Antibody Fv design against a RelE/ParE family toxin

The starting design is an antibody Fv set against a mostly helical face of a type II toxin-antitoxin system RelE/ParE family toxin from the Terrabacteria group. All structures and binding outcomes here come from computation, and none has been measured.

Target sequence: MSAWRIKVSHEATSALRRLDRNTQERMKKAIDRLGLDPSPGPGKDIRPVHGVEGLLRLRVGDWRILFTLNKLDREVFILAVRPRGQAYRNT

Starting design: VH: EVQLQQSGAELVKPGASVKLSCKASGYTDTVYAMYWVKQRPGQGPEWIGEISMYDGETKFNEKFKSKATLTVDKSSSTAYIQLSSLTSEDSAVYYCSSDFGGYFDTGAFAYWGQGTTLTVSS VL: DVVMTQTPKFLLVSAGDRVTITCKASQSVRKYFAWYQQKPGQSPKLLIYYASNRHTGVPDRFTGSGYGTDFTFTISAVQAEDLAVYFCQQGYSNPWTFGGGTKLEIK

Here is the predicted structure of the unmutated complex.
Amino acid sequence: MSAWRIKVSHEATSALRRLDRNTQERMKKAIDRLGLDPSPGPGKDIRPVHGVEGLLRLRVGDWRILFTLNKLDREVFILAVRPRGQAYRNT
Amino acid sequence: EVQLQQSGAELVKPGASVKLSCKASGYTDTVYAMYWVKQRPGQGPEWIGEISMYDGETKFNEKFKSKATLTVDKSSSTAYIQLSSLTSEDSAVYYCSSDFGGYFDTGAFAYWGQGTTLTVSS
Amino acid sequence: DVVMTQTPKFLLVSAGDRVTITCKASQSVRKYFAWYQQKPGQSPKLLIYYASNRHTGVPDRFTGSGYGTDFTFTISAVQAEDLAVYFCQQGYSNPWTFGGGTKLEIK
Repeated sequence: MSAWRIKVSHEATSALRRLDRNTQERMKKAIDRLGLDPSPGPGKDIRPVHGVEGLLRLRVGDWRILFTLNKLDREVFILAVRPRGQAYRNT
Repeated sequence: EVQLQQSGAELVKPGASVKLSCKASGYTDTVYAMYWVKQRPGQGPEWIGEISMYDGETKFNEKFKSKATLTVDKSSSTAYIQLSSLTSEDSAVYYCSSDFGGYFDTGAFAYWGQGTTLTVSS
Repeated sequence: DVVMTQTPKFLLVSAGDRVTITCKASQSVRKYFAWYQQKPGQSPKLLIYYASNRHTGVPDRFTGSGYGTDFTFTISAVQAEDLAVYFCQQGYSNPWTFGGGTKLEIK
């Protein structure tokens, strides 16, 4: 079974490249797992984002990976990598 | 395949400034960041800094922060380094380089331009 | 800055000899370590990244190993075209730094 193709936005790439090395390695492992099976399910840290159709969220420690799926192309598109909580509190 | 083509050799006087270019071609979507490297004869390379080909953000070796200015023209996939207040210590070959182009850098210089020789002479 | 101490500075060997070059980092750089070949008049060329991964197209006689502070690069049977200066490099900590180089000559 082929892994899903990972495509990463410029915003998410910039965020990932700015992380310290330990966090980068944790993110790499999480994204690799996402490429194997990006669907939500029991025991997974993947949830739909409330109110945004098609948007999913993967929890990695204090970080959230926001992504969408293109099932036709079997592609995971990572839109953003954001810290837990701070982006939501400034609205 | 990514290819990095650098501008030609420069002969300049002390106190002047010079701007060197590096154009990426081929599979340029793998060129996320452009690195700049200085190498004097008989010495190991020195990393000067990098610039994002996406948003122009820079990181510098602090040693070079006041000497070098990095810019990018995204439409032509061309990065530039401007070196100011030149002295004989700035005489070197200057390379541009890129990594593997993934969303995580490997910390390695995967692809290299051919180098631009800068000679600062009175 | 992470200081890279590369030894030896010079090797004169015969074709077919095994070459070993070592590099010690002044603090841990984990796996973020690379080796380069620079032939006379040419740009550096990446040989090994992540301490032990060969770059595409690099012959298997070139190997690297190590983790943390102590890294080793080996050419198992030197060929005439291997005449070059070899550099180690860490990519863990800003500024990324290179070793001083090892000049390899063939009798």

Binder residues carry H: or L: for the heavy or light chain, and residues without a prefix belong to the target. Numbering runs sequentially along each chain and follows no antibody scheme.

CDR-H3 lies in the middle of the site. H:Y103 rests on the strand residues I6 and V8 and the helical residues T13, L16 and I31, while H:F104 lies against L16, Q24, M27, K28 and I31. H:D99 and H:D105 form salt bridges with R17 and R21, and the backbone at H:G102 and H:D105 hydrogen-bonds to those same arginines, respectively. From the other heavy-chain loops, H:Y32 contacts T13 and R17, H:Y54 meets the target histidine H10, and H:D55 pairs with R18.

The light chain gathers around R21, with L:Y32 and L:Y92 against it and a hydrogen bond from the L:G91 backbone. L:Y32 also hydrogen-bonds to E25, and L:R30 reaches N22 and E25. Each candidate is made from, and compared with, the working design, meaning the best one up to that point.

Candidate 1. H:Y35->W, in CDR-H1, is expected to leave affinity about the same. The tyrosine only grazes R17, and the larger tryptophan makes no lasting contact with the target. H:Y103 also slips off I31. The position appears too peripheral for a bigger ring to help, and the mutation is not kept.

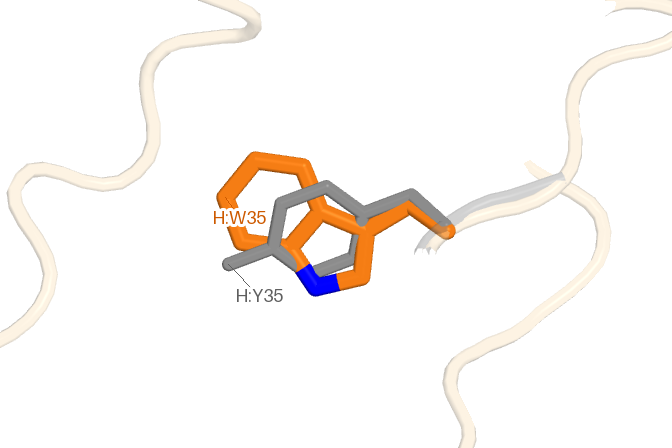
H:Y35->W, with the old binder overlaid on the new pose and the old side chain gray and the new one orange; target residues, blue in close-ups, are too distant to appear here. Throughout, dashed lines are the polar contacts of just the one model drawn; a bond that most other predictions lack is treated as absent in the text.

Candidate 2. L:Y32->K, in CDR-L1, is expected to reduce affinity sharply. The tyrosine lays its ring against R21 and hydrogen-bonds to E25. Lysine could in principle pair with E25, but it removes the ring and brings a positive charge near R21. The modelled pose is too uncertain to assign new contacts, so this explanation is tentative. The tyrosine stays.

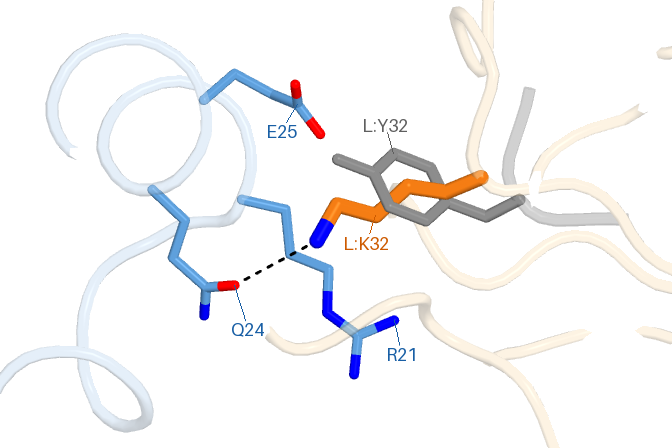
L:Y32->K, shown with target residues R21, Q24 and E25.

Candidate 3. With L:R30->N, also in CDR-L1, no real change in affinity is expected. The arginine hydrogen-bonds to N22 and forms a salt bridge with E25, whereas the shorter asparagine holds no steady contact. Those interactions may be worth little because water competes well for exposed polar groups. The working design is unchanged.

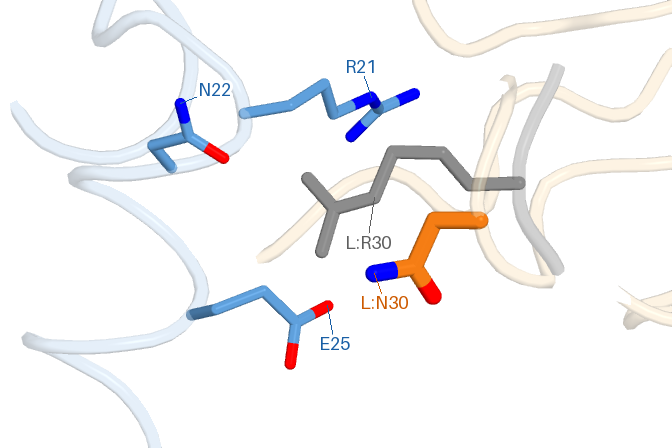
L:R30->N beside R21, N22 and E25 of the target.

Candidate 4. H:D99->E, in CDR-H3, is expected to reduce affinity. Glutamate keeps the salt bridge with R17 and adds packing against it, while H:Y103 loses I31. Since the charge is preserved, the likely problem is geometry: an extra methylene has to be accommodated at the base of the loop that carries the central aromatic residues. Aspartate is retained.

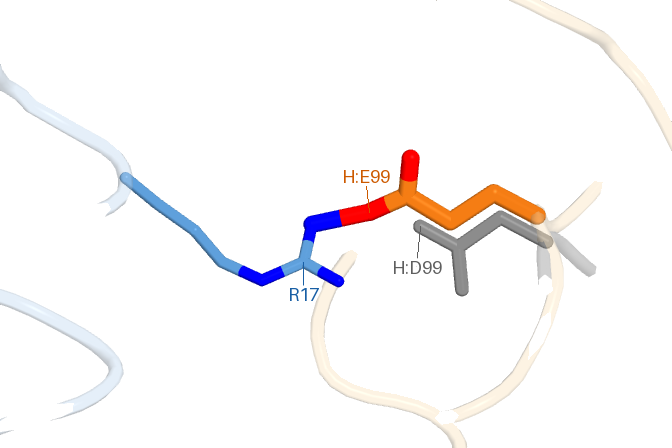
H:D99->E with target residue R17.

Candidate 5. H:E57->Y, in CDR-H2, is expected to enhance affinity. Despite its complementary charge, the glutamate has no stable contact with R18 or any other target residue. Tyrosine packs against R18, plausibly because a flat ring suits the long chain and planar guanidinium group of arginine. In addition, H:K59 gains a hydrogen bond to the R17 backbone and L:Y32 packs against E25. This candidate becomes the working design.

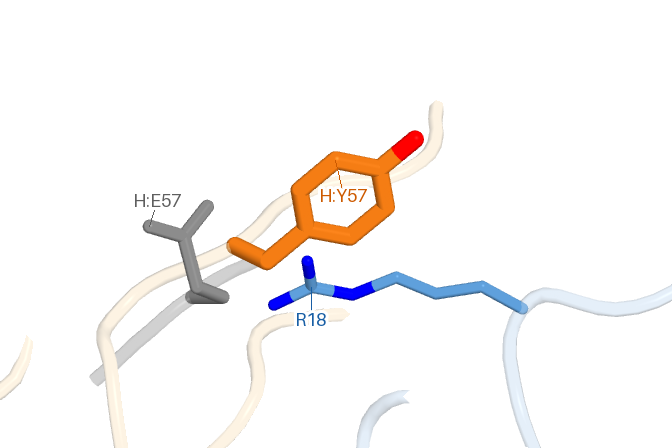
H:E57->Y with target residue R18.

Candidate 6. Expected affinity is essentially unchanged by L:R30->T. Threonine gives up the CDR-L1 arginine's contacts with N22 and E25, and neighbouring L:K31 takes over the salt bridge to E25. The H:D105 backbone bond to R21 and the packing of L:Y32 on E25 also disappear. Asparagine was tolerated without help from L:K31, so L:R30 seems dispensable in itself. With nothing gained, the mutation is set aside.

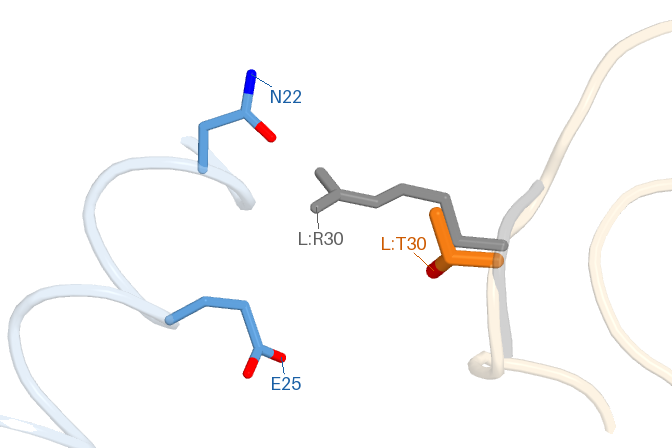
L:R30->T near target residues N22 and E25.

Candidate 7. Lower affinity is expected from H:D99->A. Alanine cannot form the salt bridge and only brushes R17. H:Y35 and H:D105 pick up contacts with that arginine and H:Y103 reaches K28, but H:F104 comes away from L16, M27 and I31. Taken with the glutamate result, this suggests that aspartate has both the charge and the length to hold R17 while keeping CDR-H3 seated. H:D99 remains.

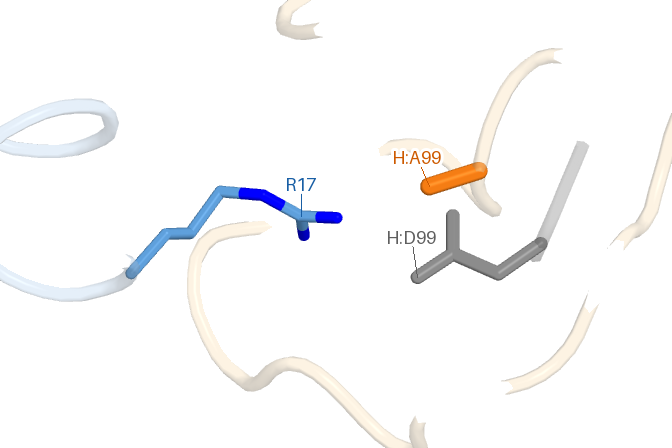
H:D99->A beside R17 of the target.

Candidate 8. L:W96->D, in CDR-L3, is expected to reduce affinity. Tryptophan makes only slight contact with R21, and aspartate forms no salt bridge or other steady contact in its place. H:D105 gains packing on R21, while H:F104 loses I31. The direct contacts explain little here. This part of CDR-L3 commonly packs against the heavy chain, so the tryptophan may be supporting the binding loops. It is left in place.

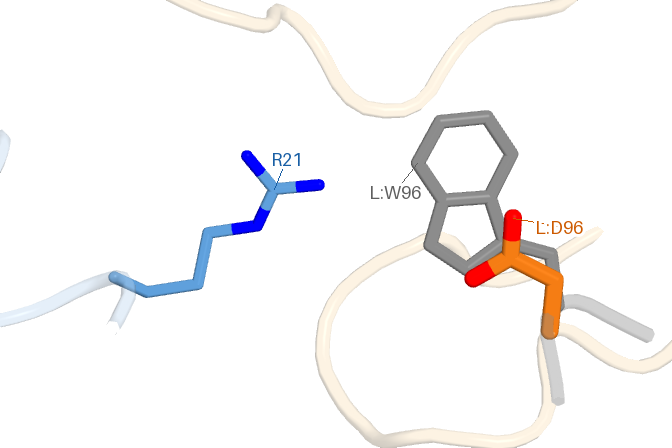
L:W96->D with target residue R21.

Candidate 9. An enhancement of affinity is expected from H:Y103->W, in CDR-H3. In the working design the tyrosine contacts I6, V8, T13 and L16, while tryptophan keeps only I6 and V8. Elsewhere, H:Y32 gains a hydrogen bond to target H10 and H:Y54 settles against S14. The broad indole may fit the nonpolar strand residues better, or may let the other heavy-chain loops sit more favorably. The mutation joins H:Y57 in the working design.

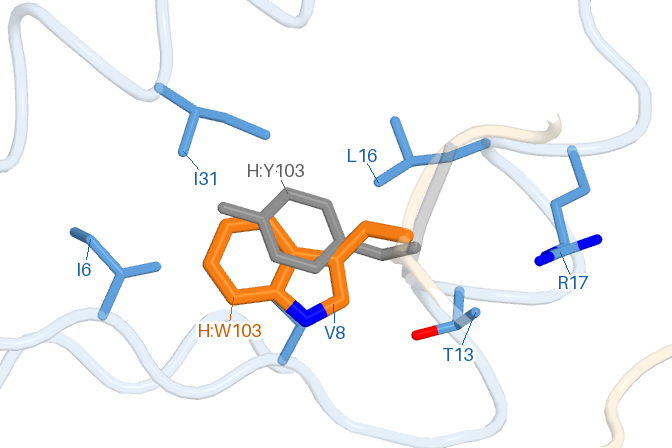
H:Y103->W among target residues I6, V8, T13, L16, R17 and I31.

Candidate 10. H:Y32->S, in CDR-H1, is expected to reduce affinity. The tyrosine lies across target H10, T13 and R17 and hydrogen-bonds to the histidine, whereas serine scarcely reaches T13 and R17. H:W103 shifts off I6 toward L16 and K28, H:F104 loses L16, and H:Y54 loses S14. A new hydrogen bond from H:Y35 to R17 does not appear to make up for the missing ring, and the mutation is dropped.

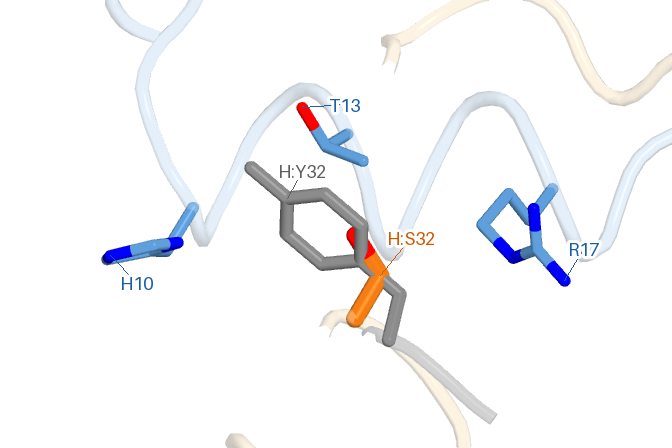
H:Y32->S with H10, T13 and R17 of the target.

Candidate 11. For H:G101->W, in CDR-H3, the expectation is reduced affinity. For all its added bulk, tryptophan has the same marginal contact with R17 as glycine. H:Y32 moves from target H10 to S14, H:D55 gains a hydrogen bond to S14, and H:W103 loses I6. The loop may need the small size or backbone freedom of glycine, which is retained.

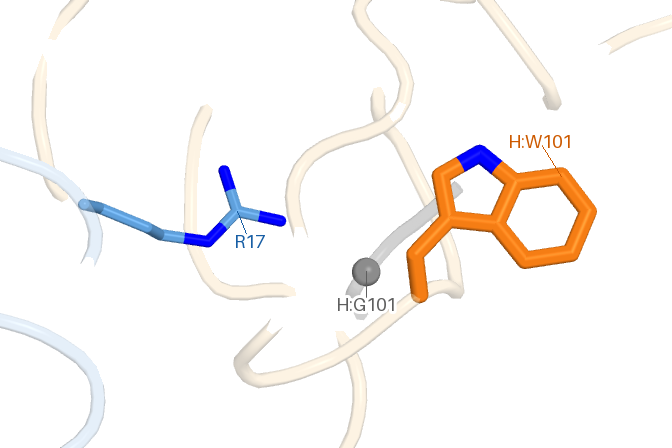
H:G101->W near target residue R17.

Candidate 12. H:Y54->H, in CDR-H2, is expected to have little effect on affinity. Tyrosine contacts target H10, E11 and S14, and the smaller histidine keeps only H10. A ring against that residue seems to be enough, with the wider reach adding little. The working design keeps its tyrosine.

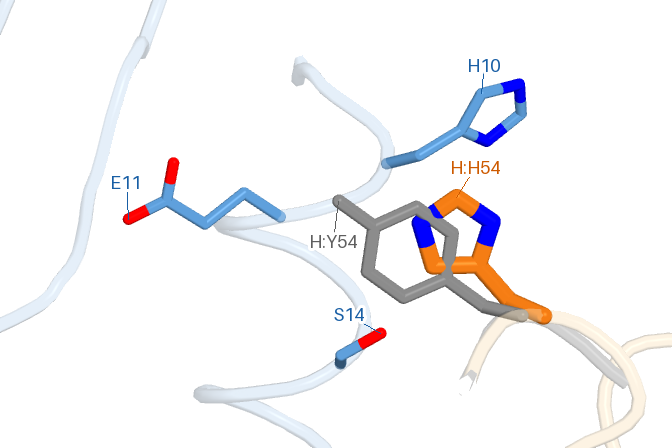
H:Y54->H alongside target residues H10, E11 and S14.

Candidate 13. L:Y32->E is expected to reduce affinity. The ring against R21 and the hydrogen bond to E25 are replaced by a negative charge close to E25, which is itself negative. H:Y32 also loses its bond to target H10 and H:Y54 loses S14, although H:D105 gains packing on R17. Both charges fare poorly at this CDR-L1 position, which suggests that a neutral, hydrogen-bonding ring suits a spot between oppositely charged residues. The mutation is discarded.

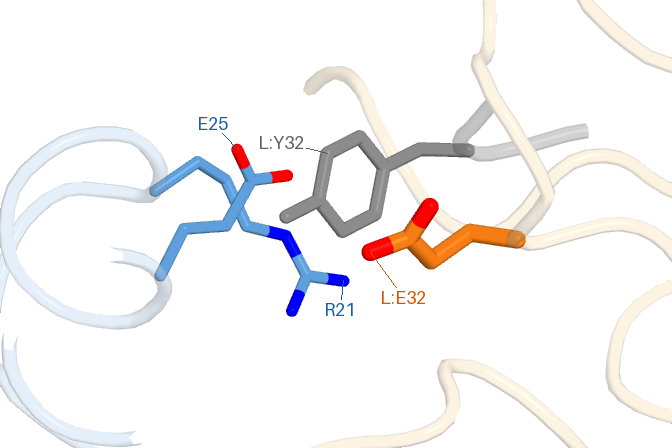
L:Y32->E with target residues R21 and E25.

Candidate 14. H:S52->N, in CDR-H2, is expected to enhance affinity. Serine falls just short of a firm contact with S14, and the longer asparagine hydrogen-bonds to it. That bond probably accounts for the gain, which comes even though H:Y54 leaves S14 and H:F104 leaves I31. The working design now carries H:N52, H:Y57 and H:W103.

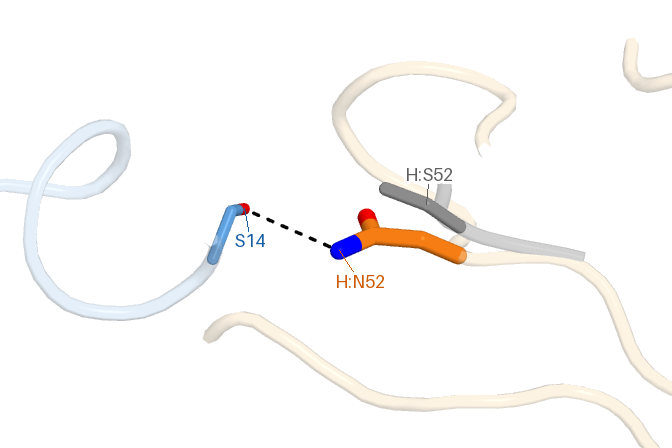
H:S52->N with target residue S14.

Candidate 15. A large reduction in affinity is expected from H:D55->T, in CDR-H2. The aspartate forms a salt bridge with R18, while the neutral threonine only skims S14. No other contact changes, so the lost charge pair is the likeliest cause. Unlike the salt bridge from L:R30, this one appears important, and H:D55 stays.

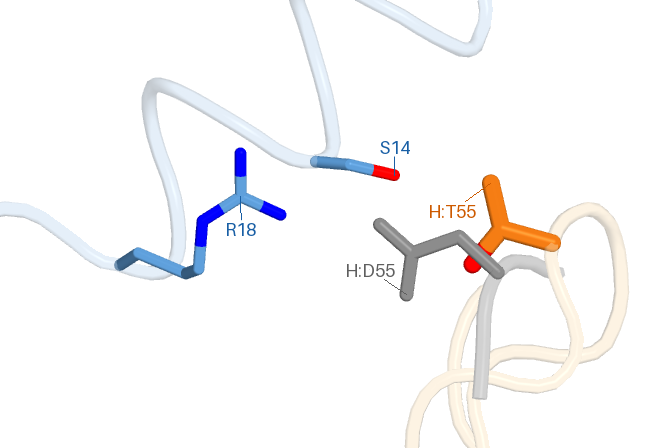
H:D55->T near S14 and R18 of the target.

Candidate 16. H:W103->F is expected to reduce affinity greatly. Phenylalanine contacts V8, T13 and L16 but no longer reaches I6, which both tyrosine and tryptophan do. H:D105 loses a hydrogen bond to Q24, while H:T30 gains packing on target H10 and L:Y32 on E25. Hydrophobicity alone seems insufficient at this CDR-H3 position. The greater reach of the other two rings may matter, as may their polar groups. Tryptophan is kept.

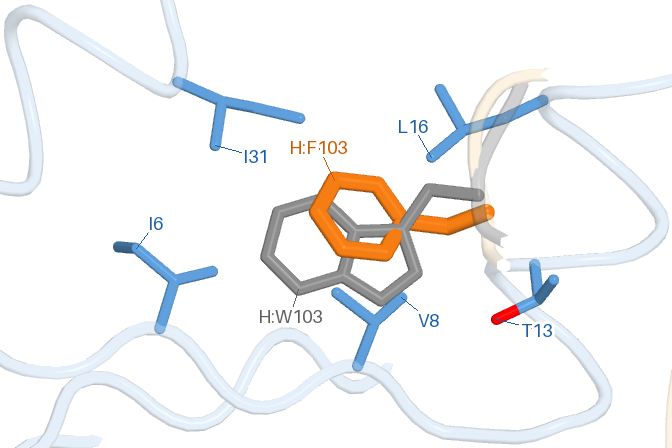
H:W103->F among target residues I6, V8, T13, L16 and I31.

Candidate 17. With H:V31->Y, in CDR-H1, a steep reduction in affinity is expected. Tyrosine keeps the valine's contacts with target H10 and T13, extends to S14 and R17, and hydrogen-bonds to the side chain and backbone of S14. H:D55 also bonds to S14, but H:N52 no longer does. H:W103 slides from I6 toward T13 and L16, and H:F104 loses L16. The bulky ring seems to win its contacts by displacing more valuable ones, and the mutation is not kept.

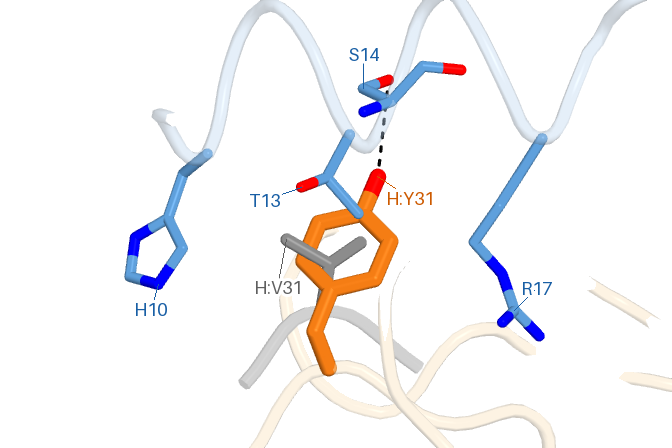
H:V31->Y with target residues H10, T13, S14 and R17.

The best design overall is candidate 14, which combines H:E57->Y, H:Y103->W and H:S52->N. Its interface is modelled with confidence, and its affinity is expected to be far greater than that of the starting design.

Final design: VH: EVQLQQSGAELVKPGASVKLSCKASGYTDTVYAMYWVKQRPGQGPEWIGEINMYDGYTKFNEKFKSKATLTVDKSSSTAYIQLSSLTSEDSAVYYCSSDFGGWFDTGAFAYWGQGTTLTVSS VL: DVVMTQTPKFLLVSAGDRVTITCKASQSVRKYFAWYQQKPGQSPKLLIYYASNRHTGVPDRFTGSGYGTDFTFTISAVQAEDLAVYFCQQGYSNPWTFGGGTKLEIK

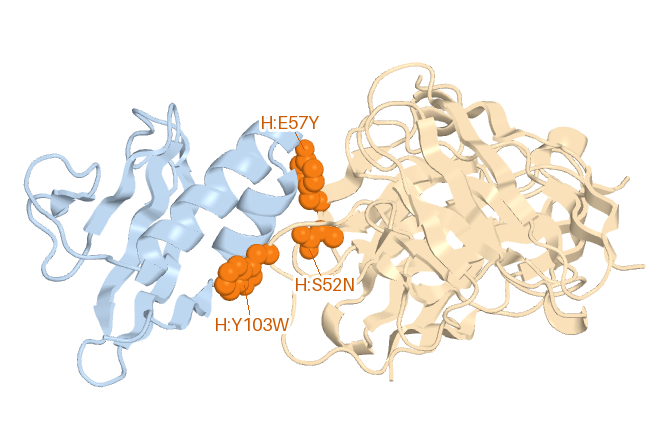
The whole final complex, with the target pale blue, the binder pale orange and the side chains that differ from the start as orange spheres.

For this target, the predictions favor an aromatic core with well-placed polar partners around it. At H:103, tryptophan against I6 and V8 does better than tyrosine, and phenylalanine does poorly. Beside it, H:F104 covers L16, Q24, M27 and K28, though it was never varied. Every candidate in which H:103 loses I6 has lower predicted affinity, so that contact is worth watching.

The target's arginines organize most of the remaining interface. R17 is best matched by aspartate at H:99, with tyrosine at H:32 along the same helix. R18 is served by aspartate at H:55 and tyrosine at H:57. R21 is held by H:D105 and the light chain, where the predictions favor tyrosine at L:32 and tryptophan at L:96. Asparagine at H:52 supplies a partner for S14.

The predictions disfavor large rings at H:31 and H:101, charge at L:32, acid at L:96, removal of either the H:55 or H:99 aspartate, and lengthening of the latter. L:30, H:35 and H:54 tolerate the substitutions tried but gain nothing from them. Added contacts are a poor guide on their own, and the favored mutations improve the local fit while leaving the central rings and the salt bridges to the arginines in place.